# Recognition of a YbaK domain protein by a minibinder

The target was a YbaK/aminoacyl-tRNA synthetase-associated domain-containing protein from an Acidobacteriota bacterium: MQGSRGEAYHAGKNLLRAMPEELRAAVGRGEDRRMSDRAVLRRIVDLLEGAGCPYELIEHPPARTAREAAAARGTPLELGTKAILLKYDGEFGIFALNASRQIRSALIRRGLRVRRTRFAQREELLAMTGLEPGAVPPFGEPVLPFPLFADPSALAGAAMVFTAGCRSVSIRMATADYRLIARPRVLPFAR

The starting design was a minibinder of 90 residues: MSKLKKEVLELLEKNSEGIDVFIEGGKELEMLALEHEELRVTVKKVGDGKYNAWILDKESYELGVPKVKKNISEEEVLEIVKKYIKEVHQ

The predicted pose of the binder on its target:
């Protein structure tokens, strides 16, 4: 965590500073769940724009899984990166891996020296992030308030594509830029 | 040993190849966890003959969150264990 000064976190020009008109109007309705979904996406976009990072925003039909997202985008599964919110000994973290791979919890337990791991429950994910399953992006702070871990498989290709905080929106970007911007802790946990 | 715990142990005695099994409780089954790669079941007692279950099967793994069943019967626990064994051994 970069936490001691918190400058990226306090880049604190949150998504509301320059809201599009339609988004600003929607914020006035207390029940609009679309605003919560869009908040994470906007934090990602703000982070990338602030870094001057090239990226492609891809709109597609809503997808619940990385495999469904690949099909909806028309991209190879292996181009995709999936992210899972996991609990490990009382802490939560984002674990990113290539969409064609699977987590091996034993490797997480060994690498982090923790006794227990599990996937976050749907209710926990919603309460902590406002996201539905399938919308979790491979970003920690300042996008989501968690540590970020990446398996080497998530970083192996020259480019990557991921669901960006909304089941119908993906971002494609250079992996090298992702490493610099998202700053994951690299940990082998997928096979 | 309770009827449920006995039945669960009997199922697992013959069917746990490749499955990591964790059991807590004395006479009663208080907690059961089954793990094989990323397929998991956790069952915890929440009342007399009542349990909560968290299931990470192939479908829920792809979704990224487990299925949750609350306040289920002992018979439902047995069916979950049987289904898990079949899925692991497919």
């Amino acid at each position: 965590m970069q936490g001691s000064r918190g400058e990226a976190y306090h880049a604190g020009k949150n998504l509301l500073r320059a809201m599009p008109e339609e988004l600003r109007a929607a914020v006035g309705r207390g029940e609009d769940r679309r605003m919560s979904d869009r908040a994470v996406l906007r934090r990602i976009v703000d982070l990338l724009e602030g870094a001057g990072c090239p990226y492609e925003l891809i709109e597609h039909p809503p997808a619940r899984t990385a495999r469904e997202a690949a099909a909806a985008r028309g991209t190879p599964l292996e181009l995709g990166t999936k992210a899972i919110l996991l609990k490990y000994d009382g802490e939560f973290g984002i674990f990113a891996l290539n969409a064609s791979r699977q987590i091996r919890s034993a490797l997480i337990r060994r690498g982090l020296r923790v006794r227990r791991t599990r996937f976050a429950q749907r209710e926990e994910l919603l309460a902590m992030t406002g996201l539905e399953p399938g919308a979790v992006p491979p970003f920690g702070e300042p996008v989501l308030p968690f540590p970020l871990f990446a398996d080497p498989s998530a970083l192996a290709g020259a480019a990557m594509v991921f669901t960006a905080g909304c089941r119908s929106v993906s971002i494609r970007m250079a992996t090298a830029d992702y490493r610099l911007i998202a700053r994951p802790r690299v940990l082998p946990f997928a096979r | 040993m309770s009827k449920l715990k006995k039945e669960v142990l009997e199922l697992l005695e013959k069917n746990s190849e490749g499955i990591d099994v964790f059991i807590e409780g004395g006479k009663e089954l208080e907690m059961l966890a089954l793990e094989h790669e990323e397929l998991r079941v956790t069952v915890k007692k929440v009342g007399d003959g009542k349990y909560n279950a968290w299931i990470l099967d192939k479908e829920s793994y792809e979704l990224g969150v487990p299925k949750v069943k609350k306040n289920i019967s002992e018979e439902e626990v047995l069916e979950i264990v049987k289904k898990y064994i079949k899925e692991v051994h497919q």

All structures and binding outcomes described here came from computation rather than measurement.

The target site combined the nonpolar surfaces of Phe119 and Pro133 with the polar Gln102, Ser105 and Gln121 and numerous arginines. The binder met it with its strands, its second helix and adjoining loops. Each step was compared with the working design, the best one up to that point.

## The second helix, its following loop and the strand edges

Step 1 changed the binder's Tyr61 to Glu, and with this replacement in place the binder was predicted to match the working design. From the second helix, the tyrosine had rested against target Gln102 and Phe119 and hydrogen bonded to the backbone of Ile103. Glutamate kept the packing and traded the hydrogen bond for a salt bridge with target Arg191, while binder Glu62 gained polar contacts with target Arg67 and Gln102. Gains and losses may have balanced, and tyrosine stayed.

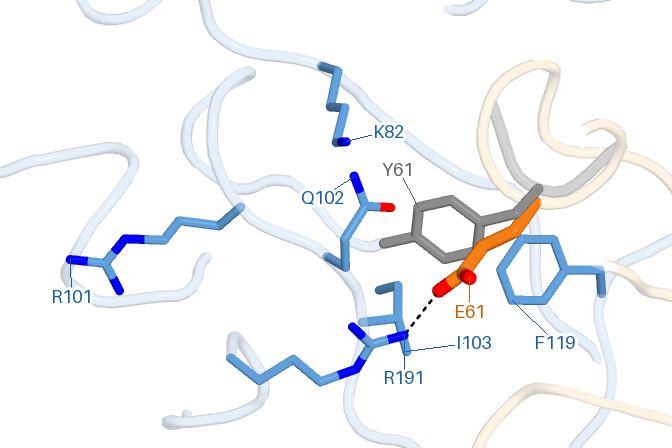
Tyr61 (gray) to Glu (orange), with target residues including Gln102, Ile103, Phe119 and Arg191 in blue. Dashes in these pictures mark polar contacts in a single prediction; a bond that most other predictions lack is treated as absent in the text.

For step 2, Glu35 to Gln in the binder's second strand, the computed verdict was worse. Glutamate had only grazed target Arg109, and glutamine found no steady partner. Binder Arg40 also lost a hydrogen bond to target Thr117, and binder Trp54 left target Gln121. How so small a change caused the decline was unclear, and it was dropped.

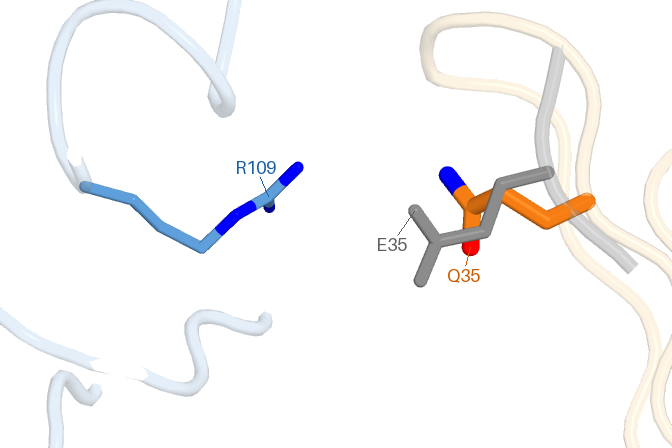
Glu35 to Gln, beside target Arg109.

The finding for step 3, Val65 to Leu, was that predicted binding deteriorated sharply. In the loop after the binder's second helix, valine had nestled against target Gln121, Arg122 and Pro133. With leucine, the binder could not be placed reliably on the target. Both residues are hydrophobic, which suggested that valine's compact shape mattered. It was retained.

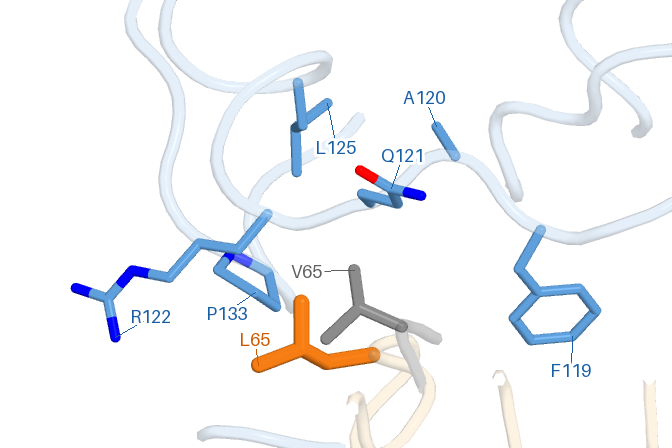
Val65 to Leu, among target Gln121, Arg122, Leu125 and Pro133.

In step 4, Glu24 to Lys kept predicted binding steady. This glutamate in the binder's first strand had merely brushed target Arg116, and lysine made no lasting contact, so the charge reversal probably had little to disrupt. Binder Trp54 again left target Gln121, this time without evident cost. The replacement was not kept.

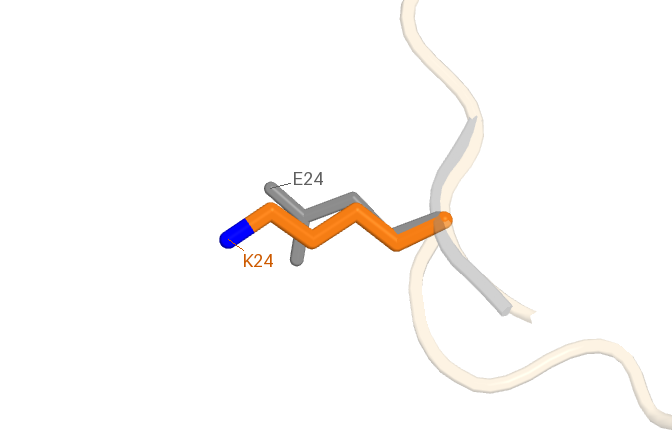
Glu24 to Lys, with the earlier binder superimposed on the new pose and no target residue near enough to draw.

Step 5 changed Leu63 to His, after which the binder was expected to bind the target less readily. Leucine, in the second helix, had lain against target Arg64 and Pro133, whereas histidine touched target Thr65. Binder Glu38 lost its contacts with target Ile103 and Ser105, although binder Glu37 gained a salt bridge with target Arg191. An aliphatic side chain plausibly suited the proline ring better than a polar one, and leucine remained.

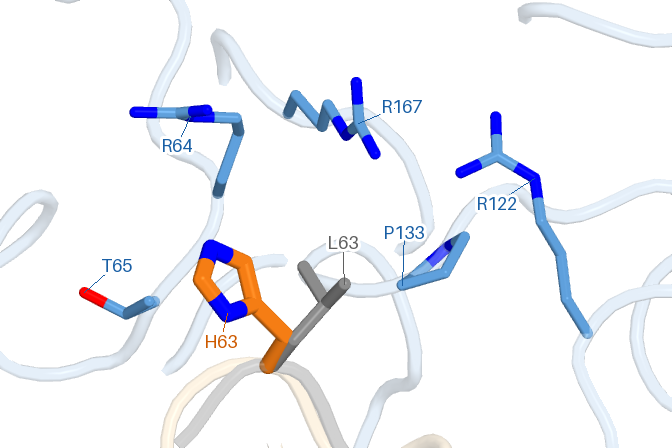
Leu63 to His, near target Arg64, Thr65 and Pro133.

Modelled binding strength in step 6, Glu35 to Arg, seemed level with the working design, which was left unchanged. Arginine made no steady target contact, and binder Trp54 once more parted from target Gln121. Because a full charge reversal was tolerated, loss of negative charge was an unlikely explanation for the earlier glutamine result.

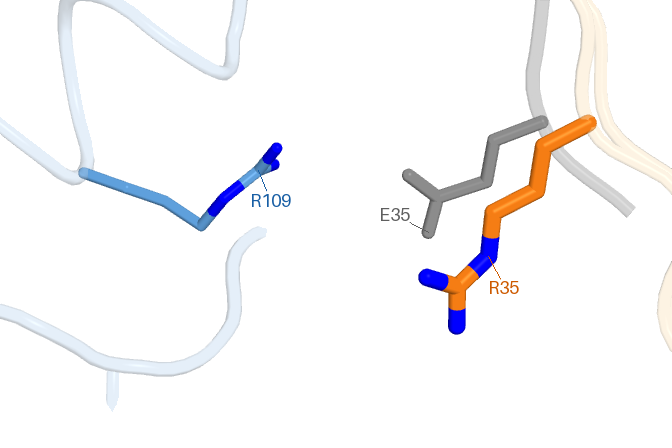
Glu35 to Arg, beside target Arg109.

With Val65 to Glu in place in step 7, the binder was predicted to fall far short of the working design. As with leucine, no dependable binding arrangement emerged. A longer, charged side chain was presumably a poor fit where valine had met target Gln121, Arg122 and Pro133, and it was discarded.

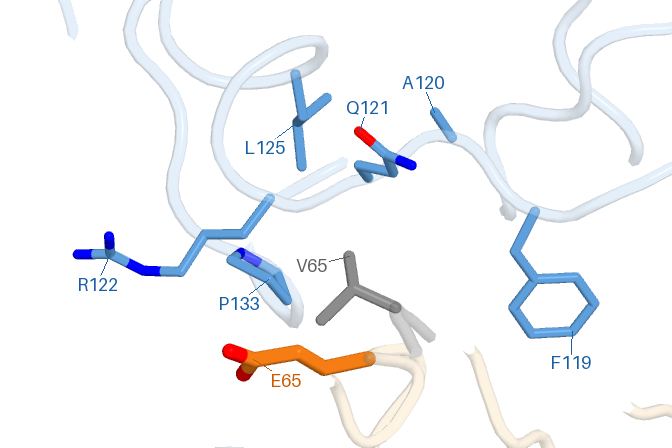
Val65 to Glu, among target Gln121, Arg122, Leu125 and Pro133.

## The third strand and the contact loops

For step 8, Arg40 to Met in the binder's third strand, the computed verdict was better. Arginine had hydrogen bonded to target Ser105 and Thr117, but held its positive charge close to target Arg109. Methionine touched the target only lightly, at Ser105 and from Thr117 to Phe119.

The surroundings also reorganized. Binder Asp20 formed a salt bridge with target Arg109, binder Glu37 settled against target Arg104, and binder Glu35 took over from Glu38 in hydrogen bonding to target Ser105. Relief of charge repulsion may have outweighed the lost bonds. This variant became the working design.

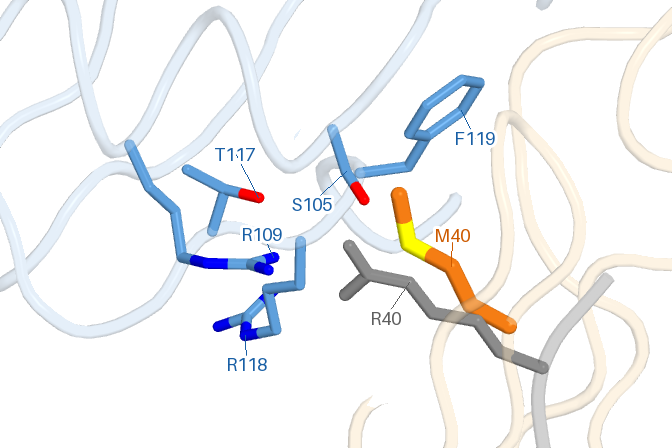
Arg40 to Met, facing target Ser105, Arg109, Thr117, Arg118 and Phe119.

Step 9 combined Glu38 to Asp with Val65 to Ile, and the finding was that predicted binding deteriorated greatly. Glu38, in a binder loop, had by now come to lie against target Gln102 and pair with Arg191, whereas the shorter aspartate only skimmed target Gln102 and Ile103. Isoleucine kept valine's packing with target Arg122 and Pro133, while binder Glu37 lost a salt bridge with target Arg104. This step alone could not apportion the loss, and neither replacement was kept.

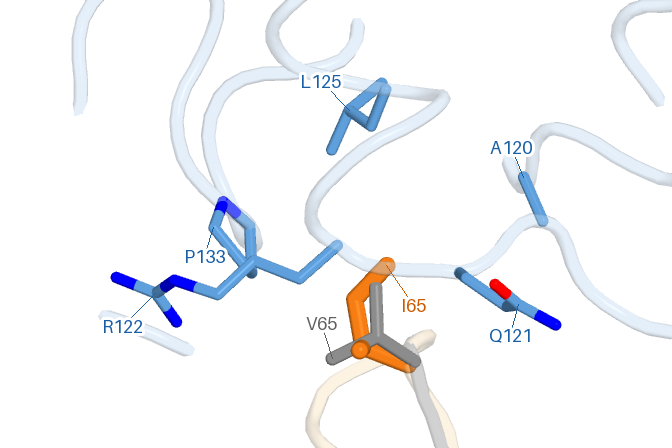
Val65 to Ile, among target Gln121, Arg122, Leu125 and Pro133.

In step 10, Glu38 to Asp alone lowered predicted binding. Aspartate gave up target Gln102 and Arg191 to pack against Arg104 and hydrogen bond to Ser105. The contacts that binder Asp20, Glu35 and Glu37 had gained in step 8 disappeared, so glutamate stayed. The decline was smaller than in step 9, suggesting that isoleucine at binder position 65 had added a penalty despite keeping its contacts.

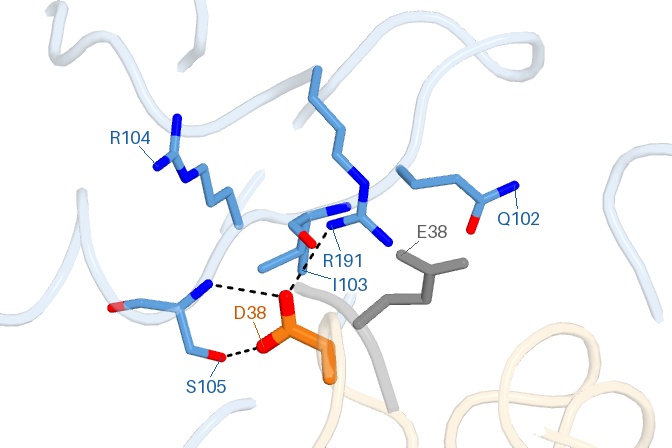
Glu38 to Asp, near target Gln102, Arg104, Ser105 and Arg191.

Step 11 changed Pro66 to Thr, leaving a binder expected to bind less readily. The loop proline had leaned on target Gln121. Threonine kept that contact and added hydrogen bonds to the target backbone at Phe119 and Ala120, but the binder shifted. Its Glu38 regained target Ser105, while its Asp20 and Glu35 lost salt bridges with target Arg109. Proline's rigidity may have helped to set a favorable orientation, and it was retained.

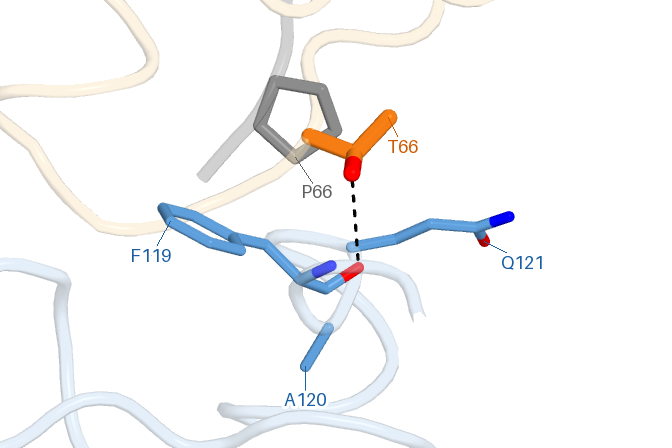
Pro66 to Thr, alongside target Phe119, Ala120 and Gln121.

## The sheet and the target segment from Arg115 to Gln121

Step 12 paired Glu24 to Asp with Glu37 to Lys, and modelled binding strength seemed higher than for the working design. Binder Glu24 had lacked a steady partner, but aspartate formed salt bridges with target Arg115 and Arg116. At loop position 37, lysine surrendered glutamate's salt bridges with target Arg104 and Arg191 and its hydrogen bonds with Ser105, scarcely reaching the target.

Binder Asp20 switched from target Arg109 to Arg104, and binder Phe22 came to rest on target Arg115. The first strand thus appeared better engaged with the arginines, though neither replacement could be credited separately. Both were carried forward.

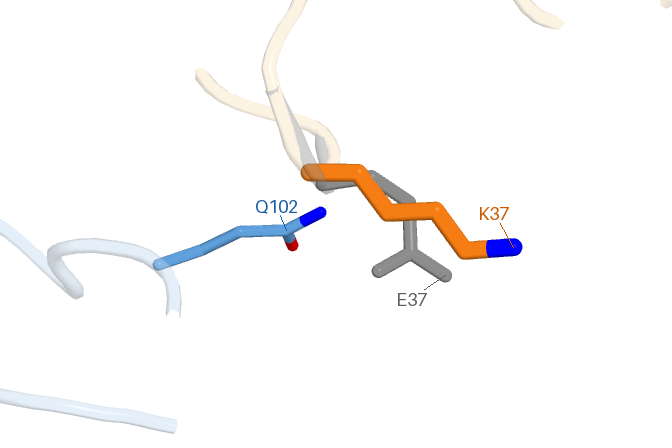
Glu37 to Lys, near target Gln102, with the earlier binder superimposed on the new pose.

With Lys70 to Arg in place in step 13, the binder was predicted to equal the working design. In the fifth strand, arginine turned a glancing contact with target Gln121 into a hydrogen bond. Such a bond may do little more than replace one made with water. Lysine stayed.

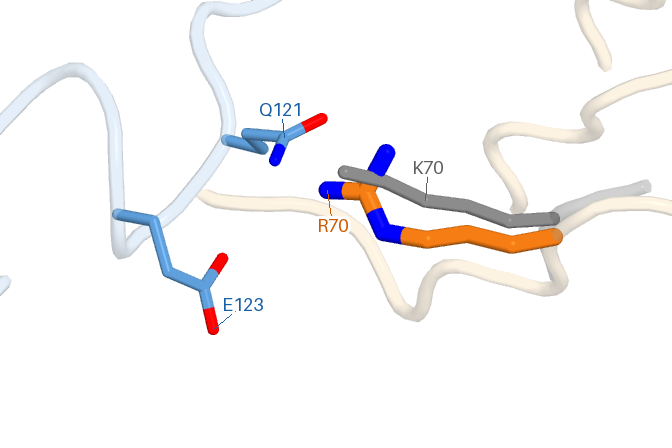
Lys70 to Arg, near target Gln121 and Glu123.

For step 14, Leu56 to Arg in the binder's fourth strand, the computed verdict was worse. Both side chains lay against target Phe119, but the binder's first strand lost the links from its Asp20 to target Arg104 and from its Phe22 and Asp24 to target Arg115. New contacts by binder Glu35, Lys37 and Glu38 apparently did not compensate. A long, positive side chain at this nonpolar spot may have disturbed how the sheet sat, and leucine was retained.

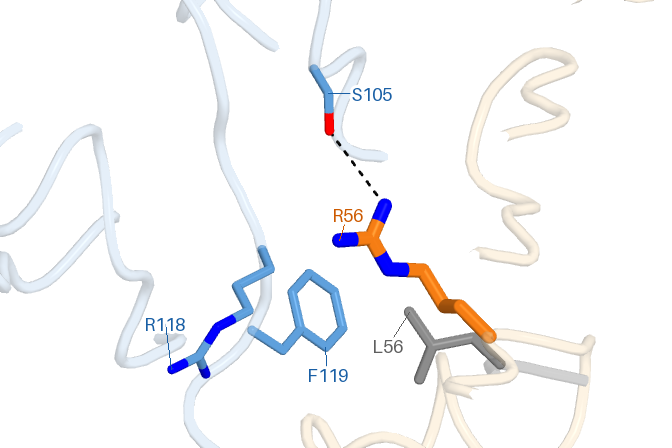
Leu56 to Arg, facing target Ser105, Arg118 and Phe119.

The finding for step 15, Met31 to Trp, was that predicted binding improved. From the binder's second strand, methionine had reached only target Arg116, whereas tryptophan spread across Arg116, Thr117 and Arg118. A close approach between binder Lys44 and the like-charged target Arg116 also vanished. Broad aromatic rings pack well against arginine, which probably contributed. Trp31 entered the working design.

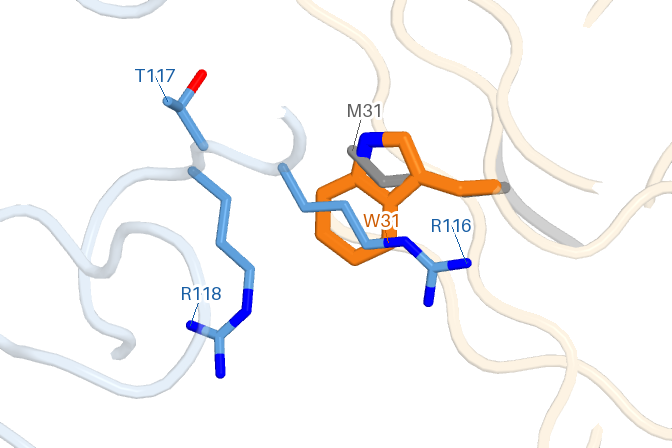
Met31 to Trp, against target Arg116, Thr117 and Arg118.

In step 16, Trp31 to Tyr together with Pro66 to Lys lowered predicted binding steeply. Tyrosine still met target Arg116 and hydrogen bonded to the backbone of Thr117, but no longer covered Arg118. Lysine exchanged target Gln121 for Arg118 and Phe119 and made a backbone hydrogen bond with Ala120.

Binder Glu59 lost its salt bridge with target Arg64, binder Leu63 left target Pro133, and binder Lys44 again approached target Arg116. The smaller ring, the more flexible loop or both could have been responsible. Neither replacement was adopted.

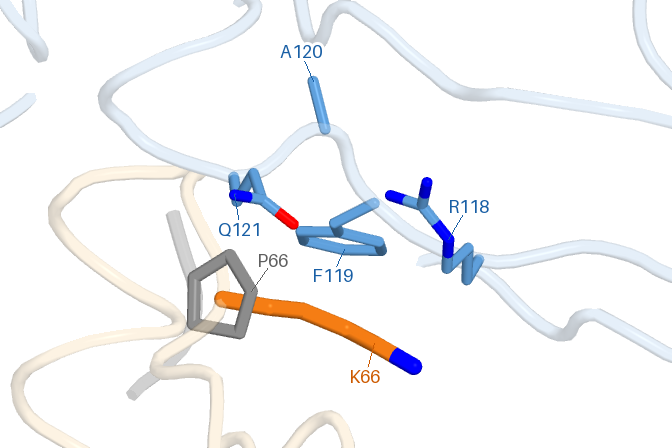
Pro66 to Lys, alongside target Arg118, Phe119, Ala120 and Gln121.

## The interface as a whole

The best design was that of step 15, carrying Arg40 to Met, Glu24 to Asp, Glu37 to Lys and Met31 to Trp. It was predicted to bind far better than the starting design, through a confidently modelled interface.

Its sequence was: MSKLKKEVLELLEKNSEGIDVFIDGGKELEWLALEHKELMVTVKKVGDGKYNAWILDKESYELGVPKVKKNISEEEVLEIVKKYIKEVHQ

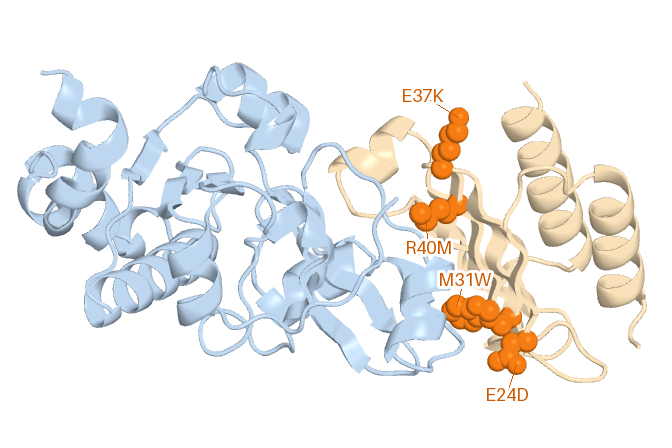
The final complex, with the target in pale blue, the binder in pale orange and side chains that differ from the start as orange spheres.

The predictions favored a binder that met the target's arginines with acids and aromatic rings. Binder Asp20, Asp24, Glu59 and Glu62 supplied salt bridges, while binder Phe22 and Trp31 offered flat surfaces for packing. Around target Phe119, the preferred binder residues were methionine at 40 and leucine at 56, while position 61 accepted tyrosine or glutamate. Near target Gln121 and Pro133, the models favored leucine at binder position 63, valine at 65 and proline at 66, and at 38 they preferred glutamate to aspartate.

They argued against arginine at binder positions 40 and 56, histidine at 63 and, most strongly, larger side chains at 65. Positive charge was tolerated where it had little contact with the target, and an added hydrogen bond brought no predicted benefit when it came at the expense of salt bridges elsewhere.